Q: What chemical problem does this site pose for a binder?

A: It is a mixed surface. The target, a flavodoxin family protein, offers small and greasy helix residues (A170, A173, A174, A177, M178, A181), a second greasy patch around L139, L140 and L156, and charges scattered among them: R162 and K167 are positive, while E119, D143, D155 and E169 are negative. A binder has to fill shallow, greasy ground and still give those charges suitable partners.

Q: Here are the two chains. Target, flavodoxin family protein: MMRVIVLHTSPNDDGLTASLAEAAVAGANAAGAEAEMVKLTALDIPSCRQCNNGWGMCRTEGRCGYSDDFNPLREKLWAADAWVLVTPVYFGEPSEIAKSFMDRLRRCNVGAKGEGLAEKPVIGVAAAGGSGRGTATCLLALDRFYGHINAQVADLITVTRRSAEYKREAVRAAAQAMVEAMQA
The starting binder, a 93-residue minibinder: GKKRRDDDDEEEEEEVLRDLRIIIFLSRKRKKRIRKRAKGLDELKIRKKYLKMMKNTVLLQFNVIKKRFPNSKALANMSLDFDKEFNLYIKRR

Co-folded model of the target and the binder:
């Protein structure tokens, strides 16, 4: 059975990012995967401490040297067959929590030497609750991050309040199609 | 009124098209990178699987959006161009 990790990073319960994550879970499960939703804001994952003025065990061993919730989640991601990241758009960027997590992932992925997130299918979702401003730059930030870790991007999806009704379906369908393609 | 509704629909279409053009551009870059990295027949078979996955998910996104804006020629042209280009890369020989 394929395992899919769906991450969302909403700092409050605005409903949009959680709803999109639920859609991704539903799509992955409909394709026969075992999907698990993880709310990053419920975990103790502080920002990178820049060991030795730069890099530590992340570069040499592909894991962080600190005993917080990061490594257990990283291990879930390393073991997963695919993943989804749903972030709100804060001022044209991923949320503070998403970006902090992405930085630690990027560092540890270097030390994973191709056994971490490299070539792993992912869907990136950028959700703006208002006018939709900043979705484009947030999308580019996600793409740049996925490029750095050599992930296999299946889709990038932007969502605003105006488009939420049908973009939720786009997220569900993308997650389903991603899992189906992996099973072929 | 209706004028507000029509203005909201036009603004929504503009934001969706803007983002979709970027999504297509980025998918084309990833497609070229995937094919460049293939080294030998067995790796090419694996890369074709990933190309098909990306094509299918992006096309599903196009279809959802096209359903919302069925008369948009811009959306129809983007979808057709994308599908044509990816079919050429996915086909054997």
């Amino acid at each position: 059975m394929m395992r899919v990790i769906v991450l969302h990073t909403s700092p409050n319960d605005d409903g949009l990012t959680a709803s999109l994550a639920e859609a991704a879970v539903a799509g992955a499960n409909a394709a026969g995967a075992e999907a698990e939703m993880v709310k990053l804001t419920a975990l103790d994952i502080p920002s990178c401490r820049q060991c030795n003025n730069g890099w530590g065990m992340c570069r040499t061993e592909g894991r962080c040297g600190y005993s917080d919730d990061f490594n257990p989640l990283r291990e879930k991601l390393w073991a997963a067959d695919a993943w989804v990241l749903v972030t709100p758009v804060y001022f044209g960027e991923p949320s503070e929590i998403a970006k902090s997590f992405m930085d630690r992932l990027r560092r540890c992925n270097v030390g994973a030497k191709g056994e971490g997130l490299a070539e792993k299918p992912v869907i990136g979702v950028a959700a703006a609750g208002g006018s939709g401003r900043g979705t484009a730059t947030c999308l580019l930030a996600l793409d740049r991050f996925y490029g750095h870790i050599n992930a296999q991007v299946a889709d990038l999806i932007t969502v605003t309040r105006r488009s939420a009704e049908y973009k939720r379906e786009a997220v569900r369908a993308a997650a389903q199609a991603m899992v189906e393609a992996m099973q072929a | 009124g209706k004028k507000r509704r029509d203005d909201d629909d036009e603004e929504e279409e503009e934001e969706v098209l803007r983002d979709l053009r970027i999504i297509i551009f980025l998918s084309r870059k990833r497609k070229k990178r995937i094919r460049k990295r293939a080294k030998g027949l067995d790796e090419l078979k694996i890369r074709k699987k990933y190309l098909k996955m990306m094509k299918n998910t992006v096309l599903l996104q196009f279809n959802v959006i096209k359903k919302r804006f069925p008369n948009s020629k811009a959306l129809a042209n983007m979808s057709l161009d994308f599908d044509k280009e990816f079919n050429l890369y996915i086909k054997r020989r």
How does it sit on the target, and how far can the answers be trusted?

A: Two long binder helices do the work. Helix 1 runs its acidic residues E11, E12 and E15 along the target's R162 and Y166, then lays I22, I23 and L26 on the greasy patch. Helix 2 places M53, T57, L60, Q61, V64 and I65 across the alanine-rich helix and the neighbouring strand. Every structure and every binding outcome here is a computer prediction; none has been measured.

Q: Begin with I34L. What does that position do?

A: I34 is on the binder's helix 1, at the rim, where it only grazes the target's Q152. The variant is superior by the score and becomes the incumbent, so L34 is carried forward. L34 grazes Q152 just as I34 did. The two side chains are equally greasy and equal in size, and the contacts don't explain the gain.

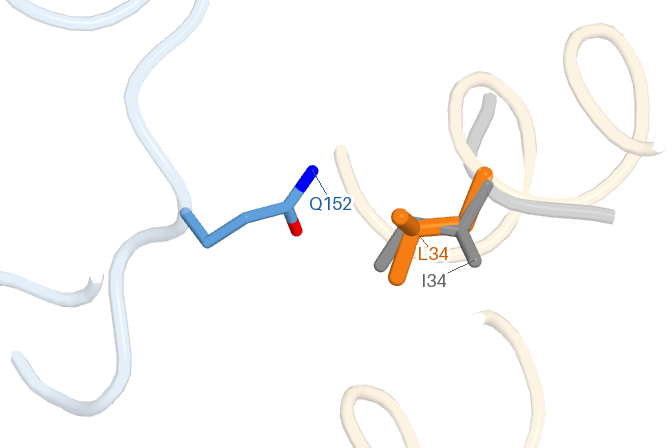
The I34L mutation, with the old side chain in gray, the new one in orange and the target's Q152 in blue. Only one of the repeated predictions is pictured each time, with dashes for its possible hydrogen bonds; the text counts only contacts that most of the models share.

Q: Next, Y50R+R68K, both on helix 2.

A: In the incumbent, the binder's Y50 packs on the target's Q152 and hydrogen-bonds to the backbone of E119, while R68 lies against Y166. The variant underperforms in silico, and the incumbent stays. R50 forms a salt bridge with E119 and still packs on Q152, and K68 keeps its place on Y166. Perhaps the new charge pair doesn't repay the loss of the aromatic ring, but the two mutations came together and can't be separated.

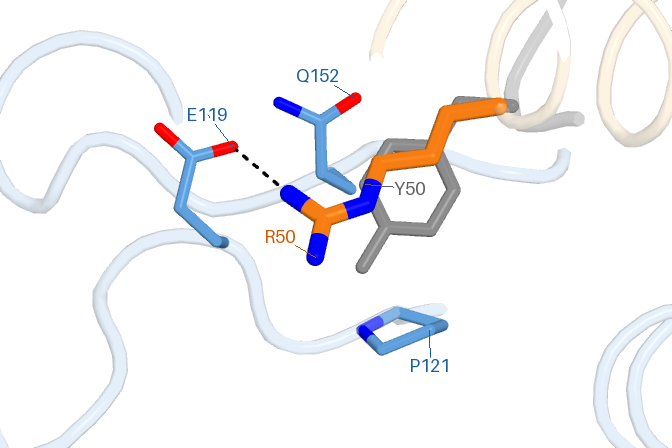
The Y50R mutation beside the target's E119, P121 and Q152.

Q: What about T57A, in the middle of helix 2?

A: T57 is well embedded: it hydrogen-bonds to the backbone of the target's A154 and packs on A154, D155, A174 and A177. With alanine there, predicted affinity is lower, and the incumbent stays. A57 reaches only D155. The likely reason is that alanine has no hydroxyl for the hydrogen bond and too little bulk to fill the space.

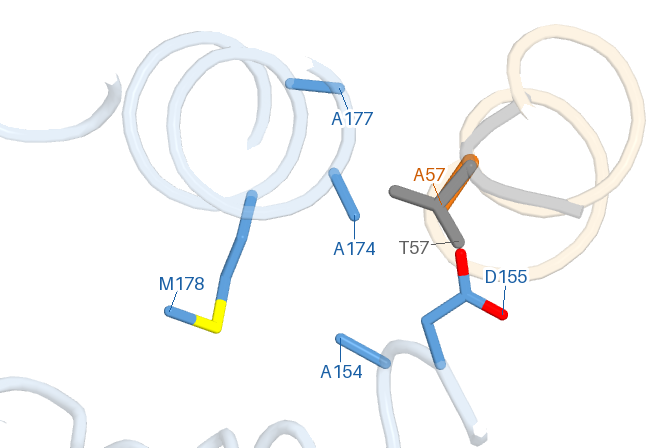
The T57A mutation among the target's A154, D155, A174, A177 and M178.

Q: Now a pair, L34T+L60A, one on each helix.

A: L34 is the rim residue that grazes Q152. L60, on helix 2, packs on the target's A173. This variant comes out ahead in the prediction and is the new incumbent, carrying both T34 and A60. T34 has no lasting contact with the target, while A60 still packs on A173. Nearby, Y50 now bonds to the backbone of V153 instead of E119, and T57 adds packing on I123. A smaller residue at 60 may let the helix settle better against the target's alanines, though nothing here shows which mutation brings the gain.

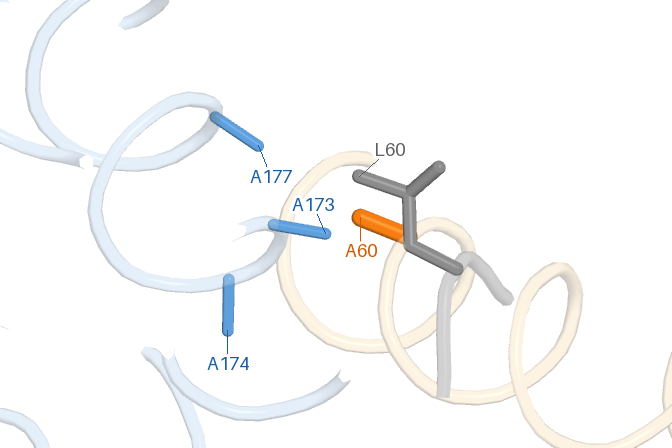
The L60A mutation facing the target's A173, A174 and A177.

Q: M53I, also on helix 2?

A: M53 is a long, greasy side chain touching the target's P121, A154, M178 and A181. The swap is predicted to be harmless: the score hardly moves, and the incumbent stays. I53 gives up P121 and A154, keeps M178 and A181, and adds M182. Both residues are greasy, which probably explains why either one serves.

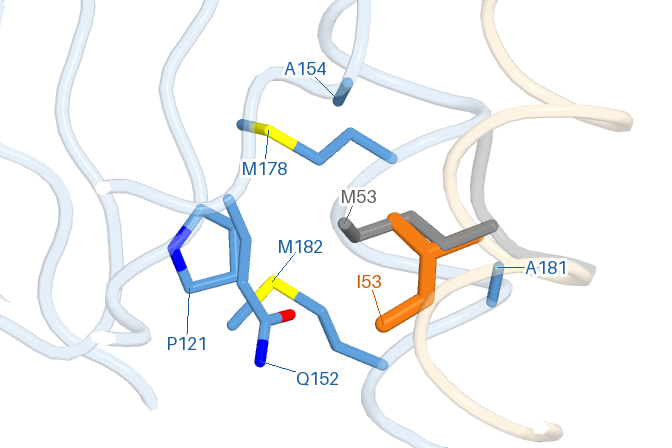
The M53I mutation near the target's P121, Q152, A154, M178, A181 and M182.

Q: Then L26K+V58T.

A: L26, on helix 1, packs on the target's L140 and D143; V58, on helix 2, packs on D155. The variant is predicted to be very harmful, and the incumbent stays. The model no longer finds a placement it trusts, so there are no new contacts to read. A charged lysine in place of a greasy leucine beside L140 is the likelier culprit, even with D143 close by, but V58T came with it and the blame can't be assigned for certain.

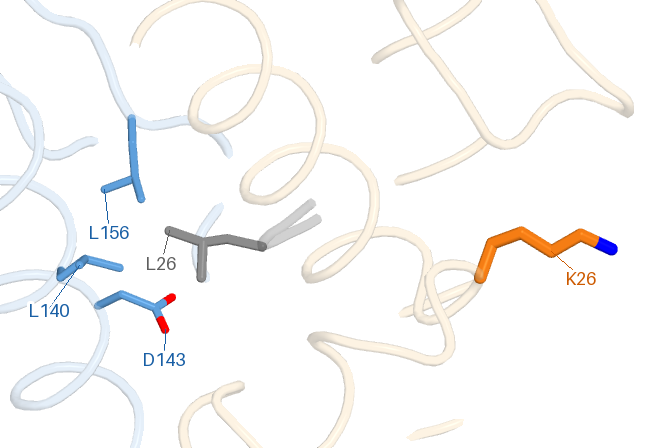
The L26K mutation, laid onto the incumbent's pose, near the target's L140, D143 and L156.

Q: D8E+V16D, both on helix 1?

A: Both residues touch the target lightly, D8 at R162 and V16 at Y166. The variant falls far behind in the prediction, again without a dependable pose, and the incumbent stays. D8E keeps the same negative charge, so suspicion falls on V16D, which puts a charge where a greasy side chain was. That remains an inference from a pair.

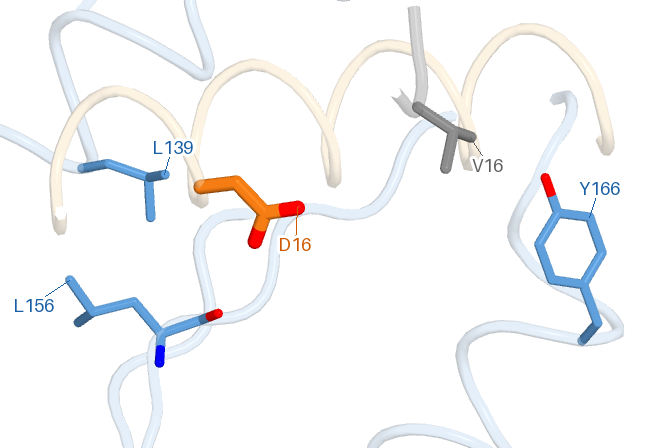
The V16D mutation, laid onto the incumbent's pose, near the target's L139, L156 and Y166.

Q: E15W swaps an acid for a large aromatic. What was the acid doing?

A: E15, on helix 1, forms a salt bridge with the target's R162. By the score the variant is level with the incumbent, which stays. W15 loses that charge pair and packs on G132 and R133 instead, while D8 moves onto R162. The new aromatic packing probably offsets the lost salt bridge.

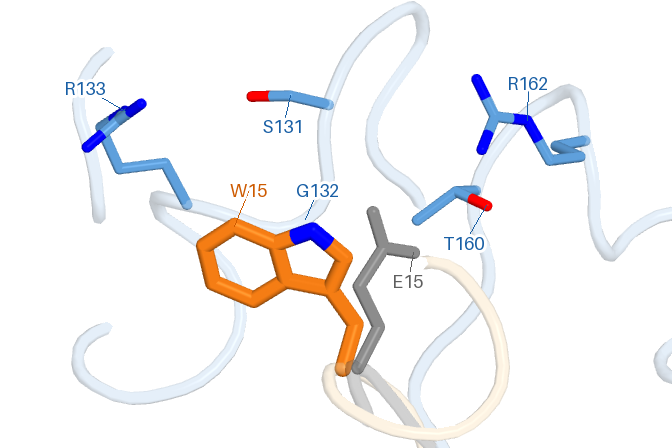
The E15W mutation near the target's S131, G132, R133, T160 and R162.

Q: Back to position 26, this time with a milder change: L26V.

A: The leucine still packs on the target's L140 and D143. The variant is inferior by the score, though not drastically, and the incumbent stays. V26 touches D143 and L156 but lets go of L140, which the binder's I22 picks up. Valine is greasy but smaller, so it probably fills this patch less well.

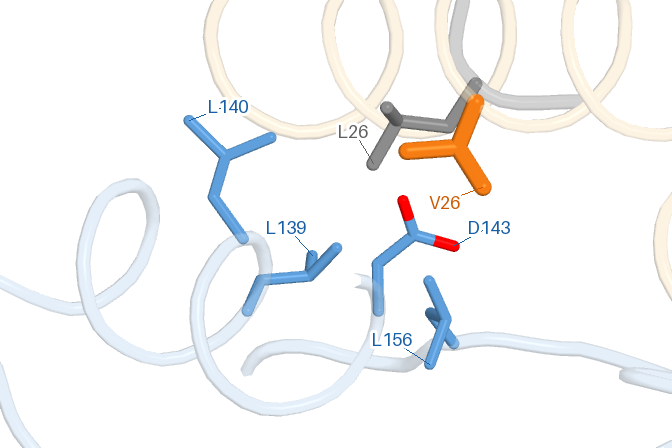
The L26V mutation among the target's L139, L140, D143 and L156.

Q: E12T+V16D?

A: E12, on helix 1, packs on the target's R162 and Y166 and hydrogen-bonds to Y166; V16 grazes Y166. Predicted affinity is much lower, no credible pose emerges, and the incumbent stays. V16D has now appeared in two pairs that both fail badly in silico, which deepens the suspicion without proving it, since E12T also removes a negative charge near R162.

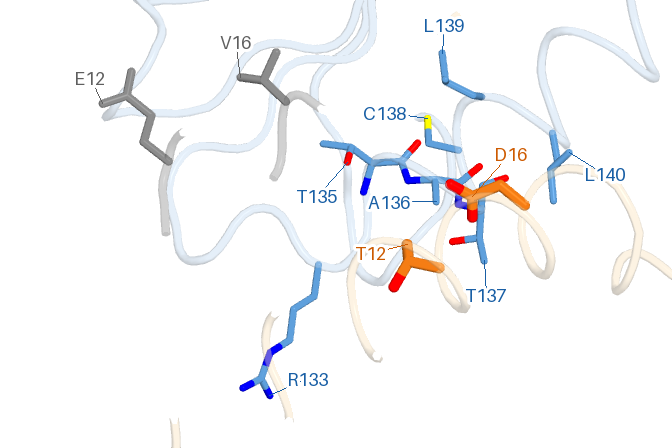
The E12T+V16D variant, laid onto the incumbent's pose, with the target's R133 to L140 drawn.

Q: And I65R, alone on helix 2?

A: I65 packs on the target's K167. The mutation is predicted to be severely harmful; the model can't place the variant with confidence, and the incumbent stays. Arginine brings a positive charge up to a lysine, so repulsion is the natural inference.

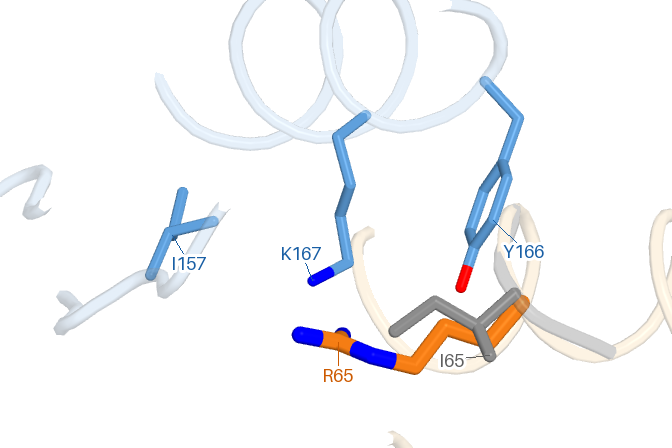
The I65R mutation near the target's I157, Y166 and K167.

Q: V64Y, one residue earlier?

A: V64 packs on the target's E169 and A170. Tyrosine there underperforms in silico by a wide margin, the pose is lost, and the incumbent stays. The ring is probably too big for the space valine occupies.

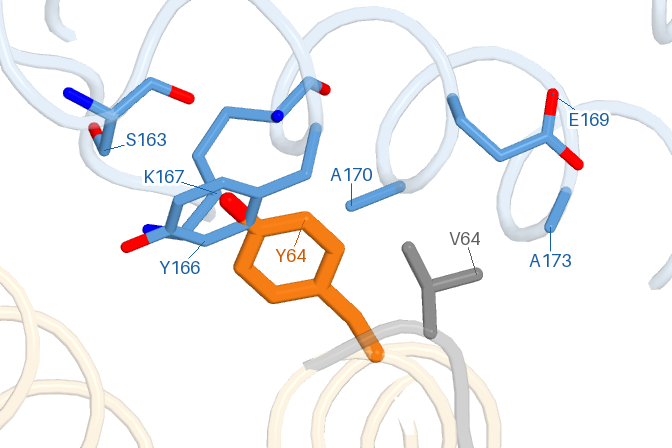
The V64Y mutation, laid onto the incumbent's pose, near the target's S163, Y166, K167, E169, A170 and A173.

Q: Would a smaller step at the same place, V64L, behave differently?

A: It starts from the same contacts, E169 and A170, and it too comes out far behind in the prediction, so the incumbent stays. This time there is a pose to inspect. L64 keeps both contacts, but its neighbours shift: V58 leaves D155, A60 leaves A173, and T57 trades I123 for A177 and M178. Even modest extra bulk seems to disturb the helix's fit.

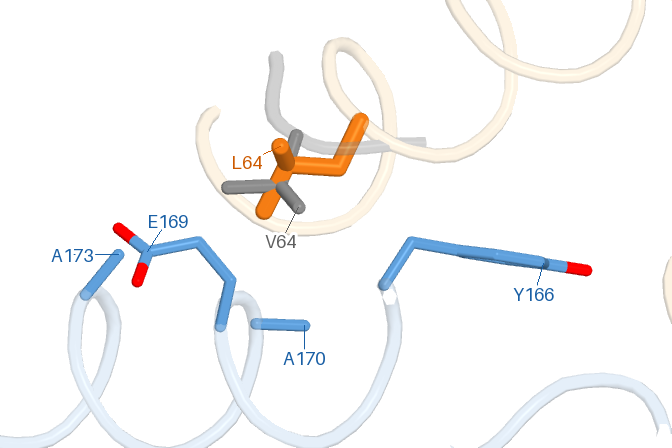
The V64L mutation near the target's Y166, E169, A170 and A173.

Q: N56V, on helix 2?

A: N56 brushes the target's A177 and A181. The mutation makes no real difference to the score, and the incumbent stays. V56 brushes the same two alanines, so a contact this light probably matters little whether the side chain is polar or greasy.

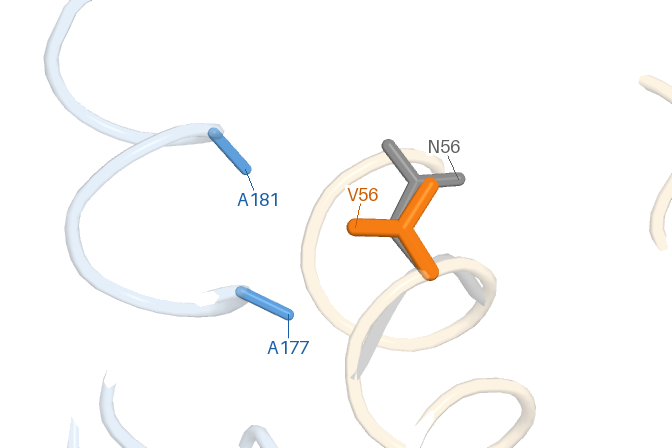
The N56V mutation near the target's A177 and A181.

Q: E12T+E15Q takes two acids off helix 1 at once.

A: E12 packs on the target's R162 and Y166 and bonds to Y166, and E15 has its salt bridge with R162. The variant comes out behind in the prediction, and the incumbent stays. Neither T12 nor Q15 holds a steady contact, and E11 loses its own salt bridge with R162. Less negative charge facing R162 is the likely cost, shared between the two mutations in unknown proportion.

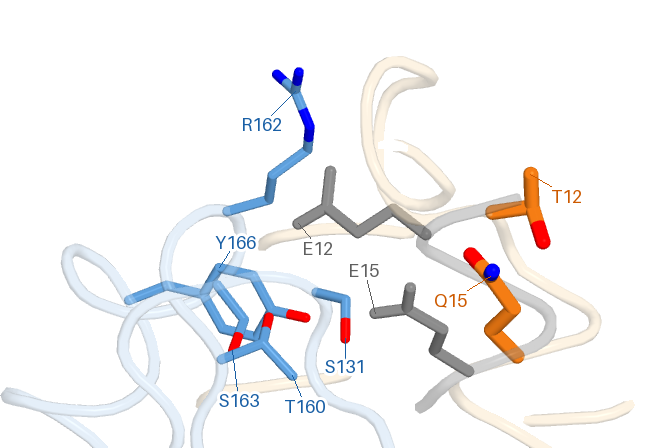
The E12T+E15Q variant near the target's S131, T160, R162, S163 and Y166.

Q: K49R keeps the charge. What does K49 hold?

A: It packs on the target's M182 and hydrogen-bonds to that residue's backbone, near the start of helix 2. The swap is predicted to be neutral, and the incumbent stays. R49 has no steady contact with the target, so the lysine's bond apparently contributes little to the score.

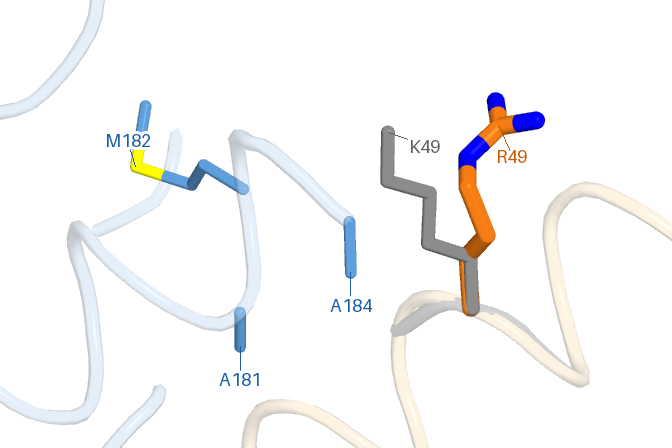
The K49R mutation near the target's A181, M182 and A184.

Q: And V16I+Q61F?

A: V16 grazes the target's Y166. Q61, on helix 2, hydrogen-bonds to D155 and to the backbone of L156, and packs on I157. The variant is far inferior by the score, and the incumbent stays. I16 now packs on Y166, and F61 on I157, K167 and A170, but both of Q61's hydrogen bonds are gone. Phenylalanine can't replace them, which may explain the drop, although V16I isn't ruled out.

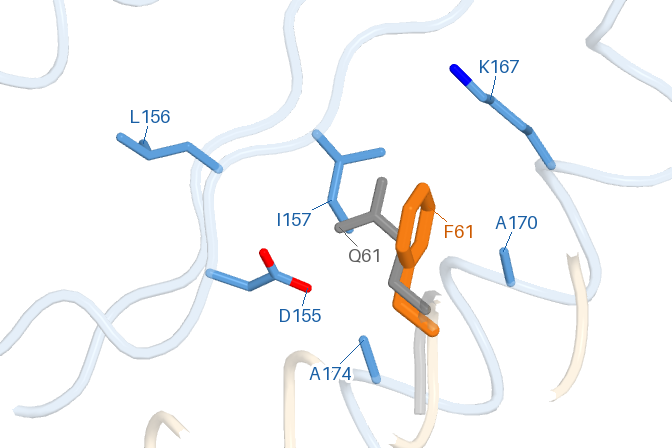
The Q61F mutation near the target's D155, L156, I157, K167, A170 and A174.

Q: Which design stands at the end?

A: The incumbent from L34T+L60A. It differs from the start by I34T and L60A, is superior to it by the score, and has a confidently predicted interface. Its sequence: GKKRRDDDDEEEEEEVLRDLRIIIFLSRKRKKRTRKRAKGLDELKIRKKYLKMMKNTVLAQFNVIKKRFPNSKALANMSLDFDKEFNLYIKRR

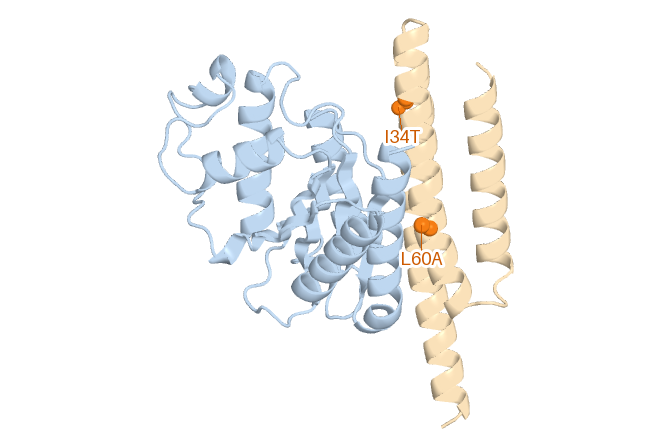
The whole final complex, with the target in pale blue, the binder in pale orange and the side chains that differ from the start as orange spheres.

Q: So what does this target want from a binder?

A: The predictions favor a greasy, closely fitted core with matched charges around it. On helix 1, position 26 wants leucine: valine is worse, and a pair containing lysine is far worse. Acids at 11, 12 and 15 suit R162, though tryptophan at 15 does as well as glutamate. An acid at 16 is best avoided, on evidence that comes only from pairs.

On helix 2, position 57 wants threonine rather than alanine, and 64 wants valine and nothing larger. Position 65 should stay greasy and not turn positive beside K167. Glutamine at 61 and tyrosine at 50 look worth keeping, though both were tested only in pairs. Alanine at 60 and threonine at 34 belong to the best design, their separate shares unknown. Positions 49, 53 and 56 tolerated the one swap each received, which leaves some freedom there. The broader lesson is that a new contact doesn't guarantee a better prediction: it has to make up for the fit, charge pairing or hydrogen bonds it displaces.